# Mutations in a minibinder against a Nitrososphaerota metallopeptidase

The target was a metallopeptidase from Nitrososphaerota.

Target sequence: MAEEPDDRFKAIIVNMILDSQPEAALEALSRRYRVDTPRLGVGVFKRHSKGVRAVYAPDRKEILAAKREFLYDPFVILHEFYHHIRSVGGKHRGTEKNADRFAVEYIRAFNRVVALLGESNKHD

Starting binder sequence: SEPELSRPVQRRIRENAKVMRGASDEEFERMKEDFRGRLLGKASTEEEAYAVSILYNAAIVEVKAARQ

Modelled complex:
């Protein structure tokens, strides 16, 4: 099994997206998971419900956000990147539950790093 | 080992975050850019820049949540 990235890597990814660098984040993610970097865009796509913020189009290896603002939301980007790595690794795009879990794990790692940075002031 | 930031830098981040919570949308976006640039410009190492960027972005996430 591929080794799980550590908290520092996950926090860097989340921070890149927050820092308006989602394409750089996707490049770093793709290097780590050994896949091609997916395309990233804003555009119209078929929606089955009003809550859908983005989709992954496997034919084009593309993440399409419904609005520009979603490009800078770590949960949205990481959720769709999960579908990318599952689609490239096989014919199954993975479950929405596991895509959510993937994104949440990265965000939790970011929050752990934030907490550690705050605590480092209190040593000795 | 983890990078460390001085207490004045962390206090500056918290104080600016309070002002940003009450700002108009236009002022909020301008303050974000100005404040980020000043903080990162003072980082002397890559580890300091990383820590500043993370703490700043974490604060901005909290501000955005409070403004909604």
């Amino acid at each position: 099994m591929a080794e799980e990235p550590d908290d520092r890597f996950k926090a860097i990814i989340v921070n890149m997206i927050l820092d308006s660098q989602p394409e750089a984040a996707l490049e770093a993610l793709s290097r780590r998971y050994r896949v091609d970097t997916p395309r990233l865009g804003v555009g119209v796509f078929k929606r089955h419900s009003k809550g859908v913020r983005a989709v992954y189009a496997p034919d084009r290896k593309e993440i399409l956000a419904a609005k520009r603002e979603f490009l800078y939301d770590p949960f949205v980007i990481l959720h769709e990147f999960y579908h990318h790595i599952r689609s490239v690794g096989g014919k199954h795009r993975g479950t929405e539950k596991n895509a959510d879990r993937f994104a949440v794990e990265y965000i939790r790692a970011f929050n752990r790093v934030v907490a550690l940075l705050g605590e480092s002031n209190k040593h000795d | 080992s983890e990078p460390e930031l001085s207490r004045p830098v962390q206090r500056r981040i918290r104080e600016n975050a309070k002002v940003m919570r009450g700002a108009s949308d236009e002022e909020f976006e301008r303050m974000k850019e100005d404040f980020r640039g000043r903080l990162l410009g003072k980082a002397s190492t890559e580890e300091e820049a990383y820590a500043v960027s993370i703490l700043y972005n974490a604060a901005i996430v909290e501000v955005k949540a409070a403004r909604q």

All structures and outcomes were computed predictions, not laboratory measurements.

## Arg7 to Pro and Ala58 to Gly

Binder Arg7, in helix 1, grazed target Asn121, while Ala58, in helix 3, rested against target Phe110 and Val114. With both mutated, predicted affinity fell sharply, and the starting binder remained the parent sequence. The model could not place this design reliably. Proline and glycine both tend to destabilize helices, and glycine also lacks alanine's methyl group, so either could have been responsible.

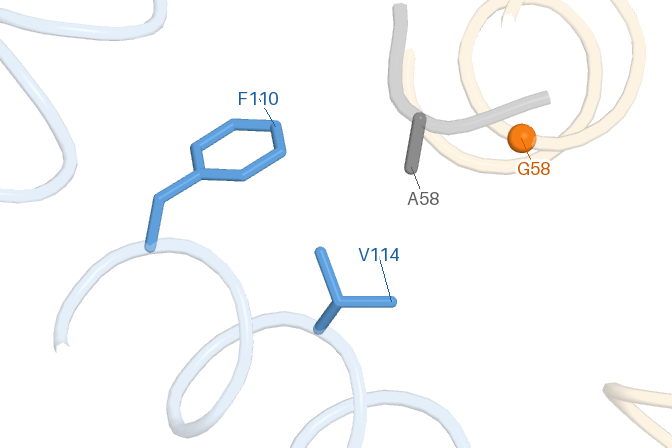
Ala58 to Gly, overlaid on the parent's pose near target Phe110 and Val114, with the old side chain gray, the new orange and target residues blue. Each close-up shows one of several predicted models, with close polar atoms joined by dashes; some don't hold up in repeat predictions, and the text doesn't count them.

## Ser6 to Leu

Ser6, in binder helix 1, had no consistent contact with the target. Leucine made the design more likely to bind, by the model, and it became the parent sequence. Leu6 lay against target Leu117, probably extending the hydrophobic contact that helix 3 already made there.

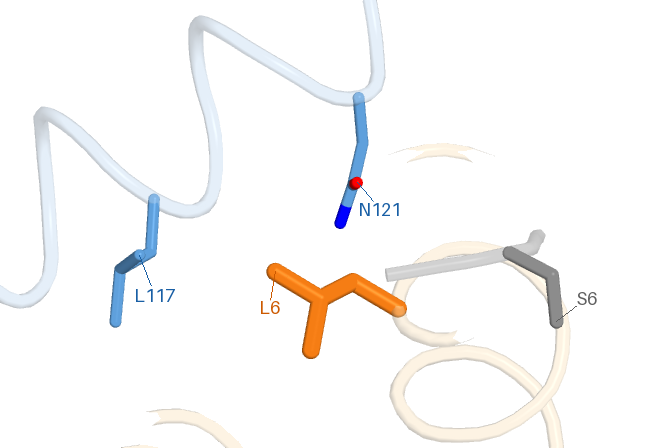
Ser6 to Leu, with target Leu117 and Asn121.

## Asn57 to Val

In binder helix 3, Asn57 hydrogen-bonded to target Asn15 and Asp19 and touched Leu18. Valine brought a large fall in predicted affinity and was not kept. No dependable pose emerged, plausibly because valine's side chain can form neither hydrogen bond.

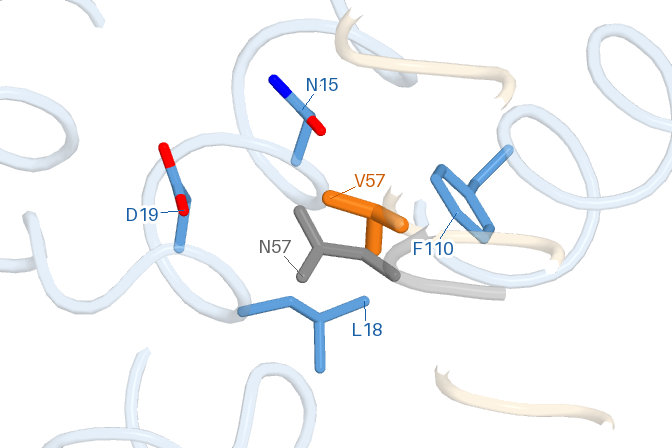
Asn57 to Val, with target Asn15, Leu18, Asp19 and Phe110.

## Val61 to Pro

One turn further along, binder Val61 packed against target Leu18. By the model, the proline design was far less likely to bind, and the parent sequence stood. The design's position on the target was uncertain. Proline lacks the backbone hydrogen that a helix needs and may have distorted helix 3.

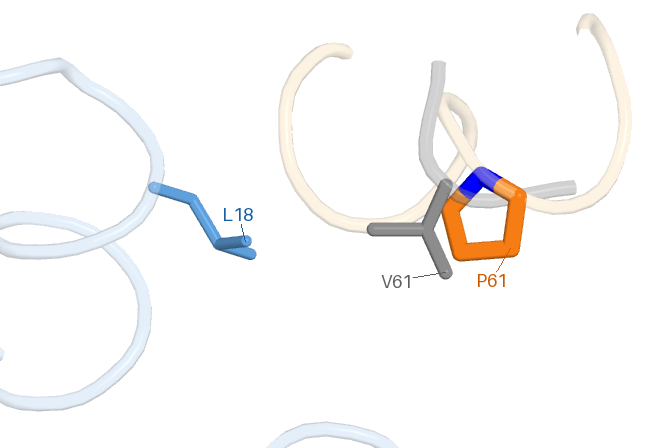
Val61 to Pro, overlaid on the parent's pose beside target Leu18.

## Asn57 to Gly

This mutation removed the binder side chain that met target Asn15, Leu18 and Asp19. Predicted affinity dropped steeply, so Asn57 stayed. The model found no convincing complex, perhaps reflecting both lost hydrogen bonds and a more flexible helix.

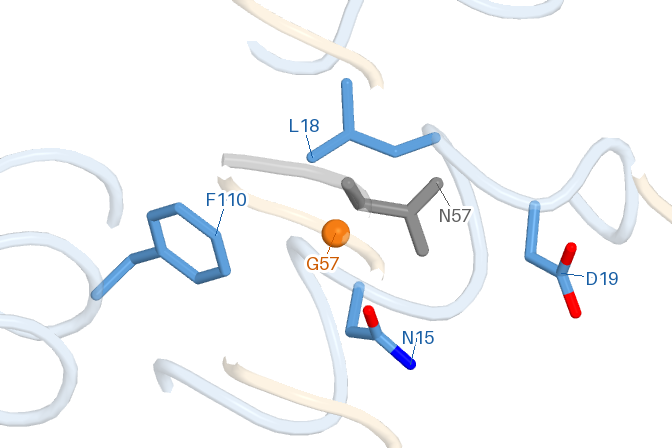
Asn57 to Gly, with target Asn15, Leu18, Asp19 and Phe110.

## Arg7 to Lys and Ile54 to Lys

In the parent sequence, binder Arg7 formed a salt bridge with target Asp124, and Ile54, in helix 3, sat among target Asn15, Phe110, Val113 and Leu117. The two lysines made binding much less likely in the model and were discarded. No reliable pose was found. Because position 7 kept its charge, the likelier culprit was the new charge at the largely hydrophobic site of position 54, although neither mutation was tried alone.

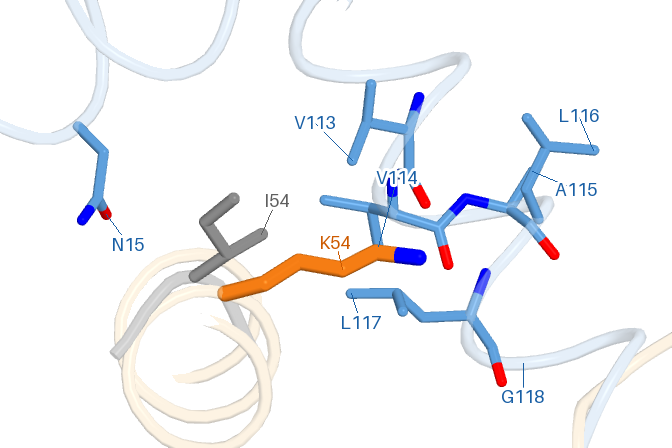
Ile54 to Lys, overlaid on the parent's pose near target Asn15 and Val113 through Gly118.

## Ile54 to Met

Methionine replaced binder Ile54, which touched target Asn15, Phe110, Val113 and Leu117. Predicted affinity was essentially unchanged, and the parent sequence was retained. Met54 still met Asn15 and Phe110 but exchanged the other contacts for target Ala11 and Ile12. The site apparently accommodated a differently shaped hydrophobic side chain.

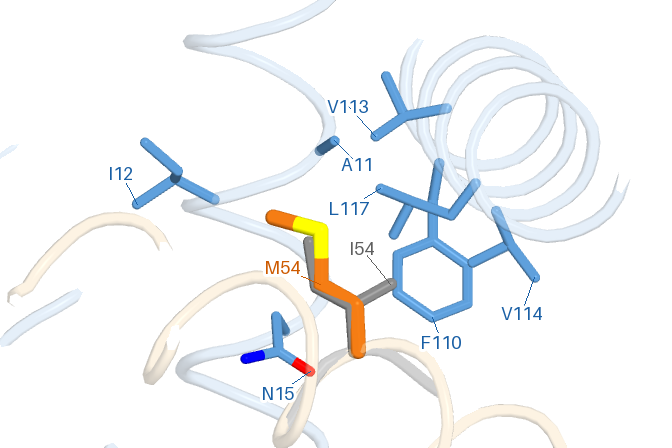
Ile54 to Met, with target Ala11, Ile12, Asn15, Phe110, Val113, Val114 and Leu117.

## Asn57 to Ile

Isoleucine took the place of binder Asn57, the hydrogen-bond partner of target Asn15 and Asp19. The model judged this design far less likely to bind, and it was set aside. It had no trustworthy pose, suggesting that hydrophobic bulk near target Leu18 could not substitute for the polar contacts.

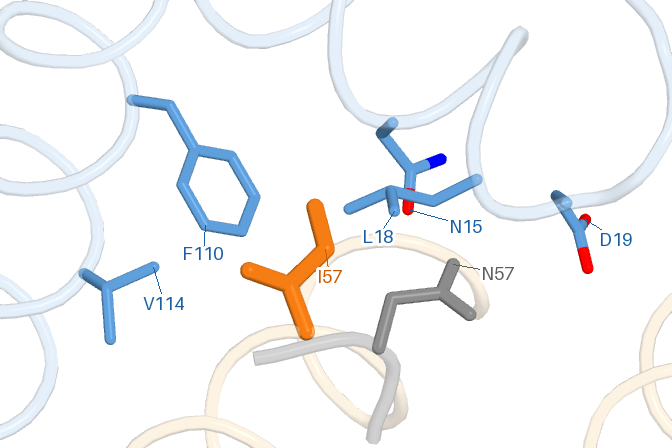
Asn57 to Ile, with target Asn15, Leu18, Asp19, Phe110 and Val114.

## Pro3 to Leu and Tyr50 to His

Binder Pro3, in helix 1, brushed target Ser120 and Asn121, and Tyr50, in helix 3, lay against target Arg8 and Ile12. Predicted affinity fell, and neither mutation was kept. Both new residues lacked steady target contacts. The smaller, more polar histidine may have given up useful packing, but its effect could not be separated from that of Leu3.

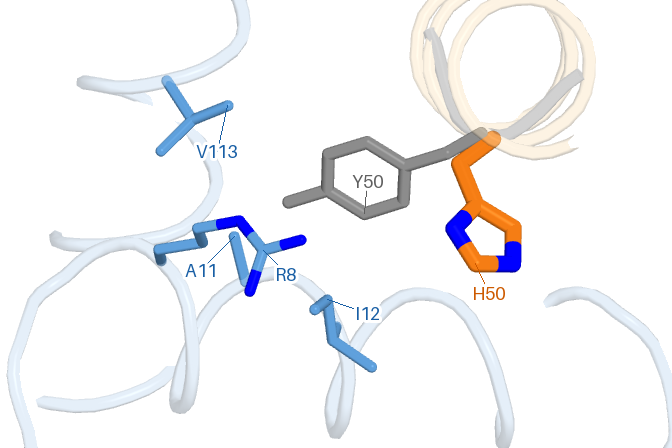
Tyr50 to His, with target Arg8, Ala11, Ile12 and Val113.

## Leu6 to Gln and Ala51 to Asn

Binder Leu6 and Ala51 met target Leu117 from helices 1 and 3. By the model, the design was less likely to bind than the parent sequence, which was retained. Gln6 only skimmed target Leu117 and Asn121, Asn51 still touched Leu117, and binder Arg7 gained contact with Asn121. Polar amides were probably poorer partners for a leucine, though either mutation could have caused the decline.

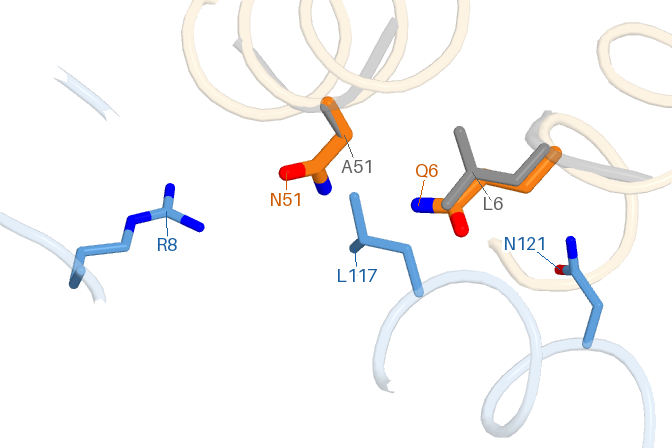
Leu6 to Gln and Ala51 to Asn, with target Arg8, Leu117 and Asn121.

## Gln10 to Ile and Arg36 to Ala

Gln10, in binder helix 1, lightly touched target Leu117, Gly118 and Asn121, while Arg36, in helix 2, formed a salt bridge with target Asp19. The pair of mutations lowered predicted affinity and was dropped. Ile10 remained marginal, Ala36 made no steady contact, and binder Asn57 lost its hydrogen bond to Asp19. That aspartate's loss of two partners was the likeliest explanation, although Ile10 may have contributed.

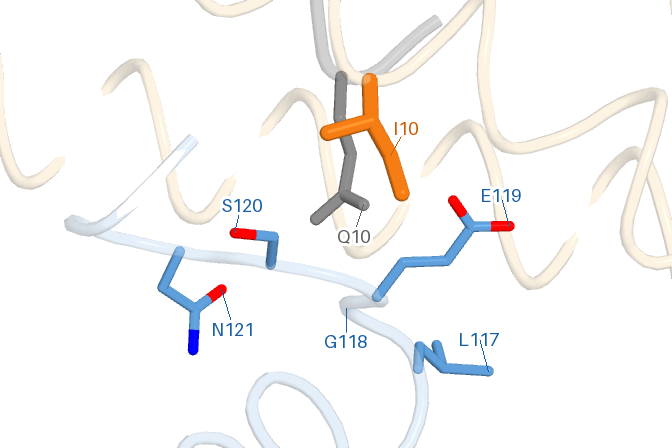
Gln10 to Ile, with target Leu117 through Asn121.

## Phe35 to Leu

Phe35, in binder helix 2, made no lasting contact with the target. With leucine there, predicted affinity rose, and the design became the parent sequence. Leu35 also stayed off the interface, so the contacts did not explain the gain.

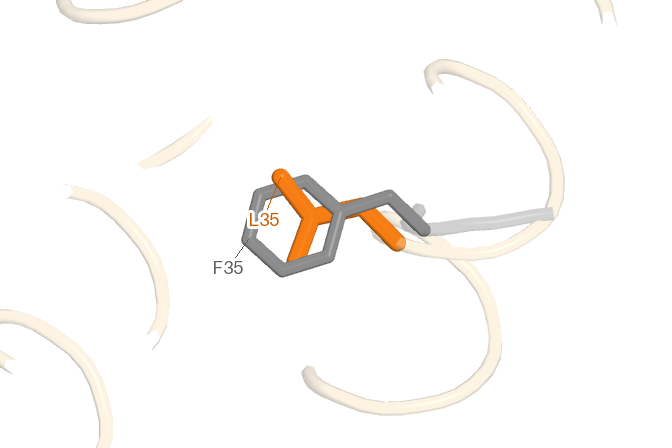
Phe35 to Leu, with no target residue near enough to draw.

## Leu6 to Thr and Arg36 to Asn

In the new parent sequence, binder Leu6 lay against target Asn121, and Arg36 still paired with target Asp19. Mutating both caused a large drop in predicted affinity, and neither change was carried forward. The model gave no clear binding arrangement. Loss of the salt bridge, shorter reach at position 6, or both could have accounted for this.

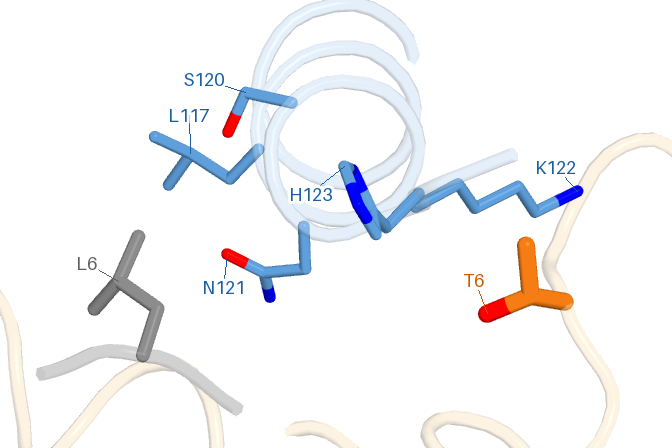
Leu6 to Thr, overlaid on the parent's pose near target Leu117 and Ser120 through His123.

## Arg38 to Glu and Tyr50 to Leu

Arg38, in binder helix 2, had no regular target contact, and Tyr50 now packed only against target Ile12. This design was more likely to bind, by the model, and both mutations entered the parent sequence. Glu38 made no steady contact and Leu50 still met Ile12, so no new partner explained the rise. Leucine may have fitted that aliphatic neighbor better, or the charge reversal may have helped indirectly.

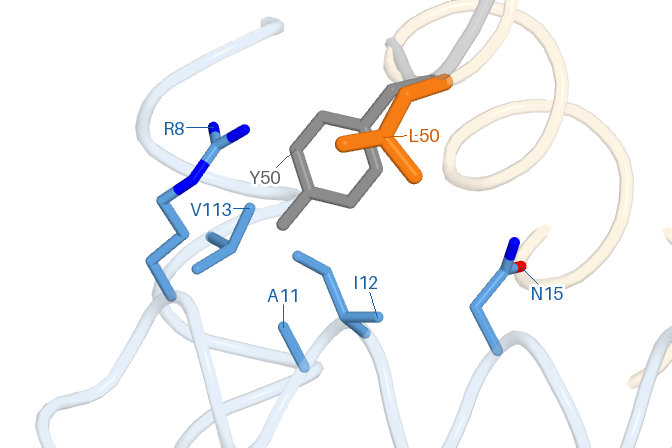
Tyr50 to Leu, with target Arg8, Ala11, Ile12, Asn15 and Val113.

## Ile54 to Asn

Binder Ile54, still lodged among target Asn15, Phe110, Val113 and Leu117, was changed to asparagine. Predicted affinity plunged, and isoleucine stayed. The design could not be placed with confidence. Together with the tolerated methionine and the unfavorable lysine design, this suggested that the position needed a hydrophobic side chain.

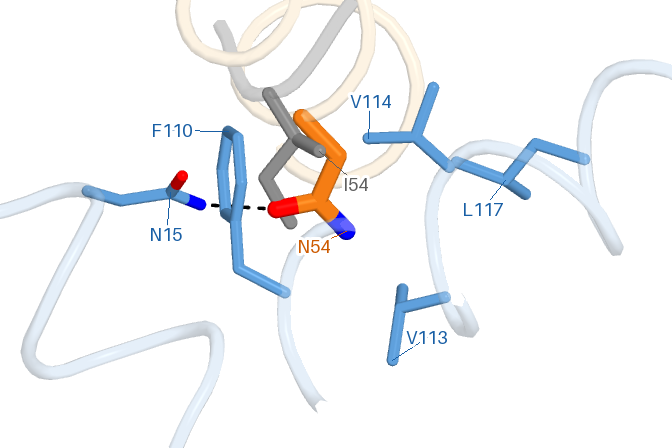
Ile54 to Asn, with target Asn15, Phe110, Val113, Val114 and Leu117.

## Asn57 to Arg

Arginine replaced binder Asn57, which bridged target Asn15 and Asp19 beside Leu18. Binding became less likely in the model, and the parent sequence was kept. Arg57 touched Leu18 and Asp19, hydrogen-bonded to the Leu18 backbone and formed a salt bridge with Asp19, while binder Leu6 gained contact with target Asn121. These polar contacts may explain why the fall was milder than with valine, glycine or isoleucine, but they apparently did not make up for the missing bond to Asn15.

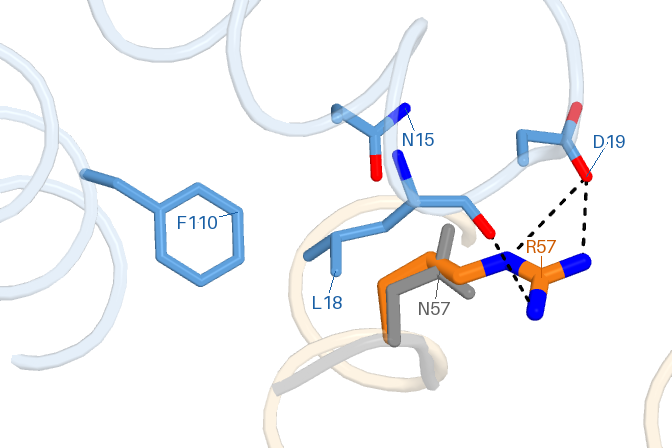
Asn57 to Arg, with target Asn15, Leu18, Asp19 and Phe110.

## Ser6 to Leu, Phe35 to Leu, Arg38 to Glu and Tyr50 to Leu together

The best design carried these four mutations. Its predicted affinity was far above that of the starting binder, and its interface was modelled with confidence.

Final binder sequence: SEPELLRPVQRRIRENAKVMRGASDEEFERMKEDLRGELLGKASTEEEALAVSILYNAAIVEVKAARQ

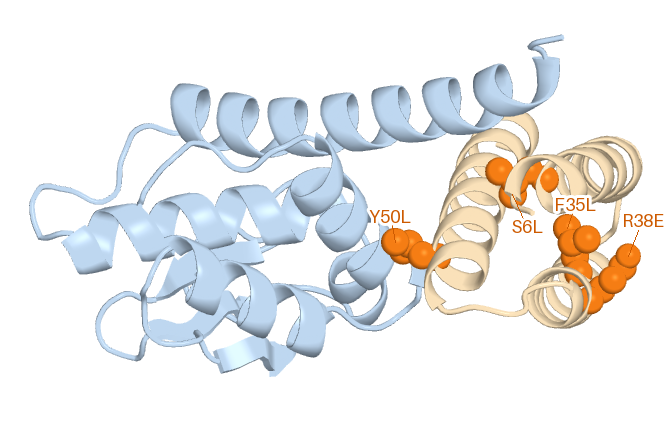
The whole final complex, with the target pale blue, the binder pale orange and side chains that differ from the start as orange spheres.

The predictions favored a binder whose helix 3 covered a hydrophobic patch on the target's helices and satisfied its polar rim. Position 54 needed a hydrophobic side chain, isoleucine or methionine, near target Phe110. Around it, binder Leu50 met target Ile12, Ala58 met Phe110 and Val114, and Val61 met Leu18. Binder Ala51 and Leu55 covered target Leu117, where a leucine at position 6 was also favored.

At the rim, the model preferred asparagine at binder position 57 to every replacement tried, probably because it bonded to both target Asn15 and Asp19. Binder Arg36 also paired with Asp19, and both designs lacking it fared worse, each with a second mutation. Binder Glu47, Ser53 and Gln10 made polar contacts with target Arg8, Asn15 and Asn121, respectively, though their individual importance was untested. Away from the interface, Leu35 was favored for reasons that remained unclear.

The predictions argued against polar or charged residues facing the hydrophobic patch, against depriving target Asn15 or Asp19 of partners, and against proline or glycine in helix 3.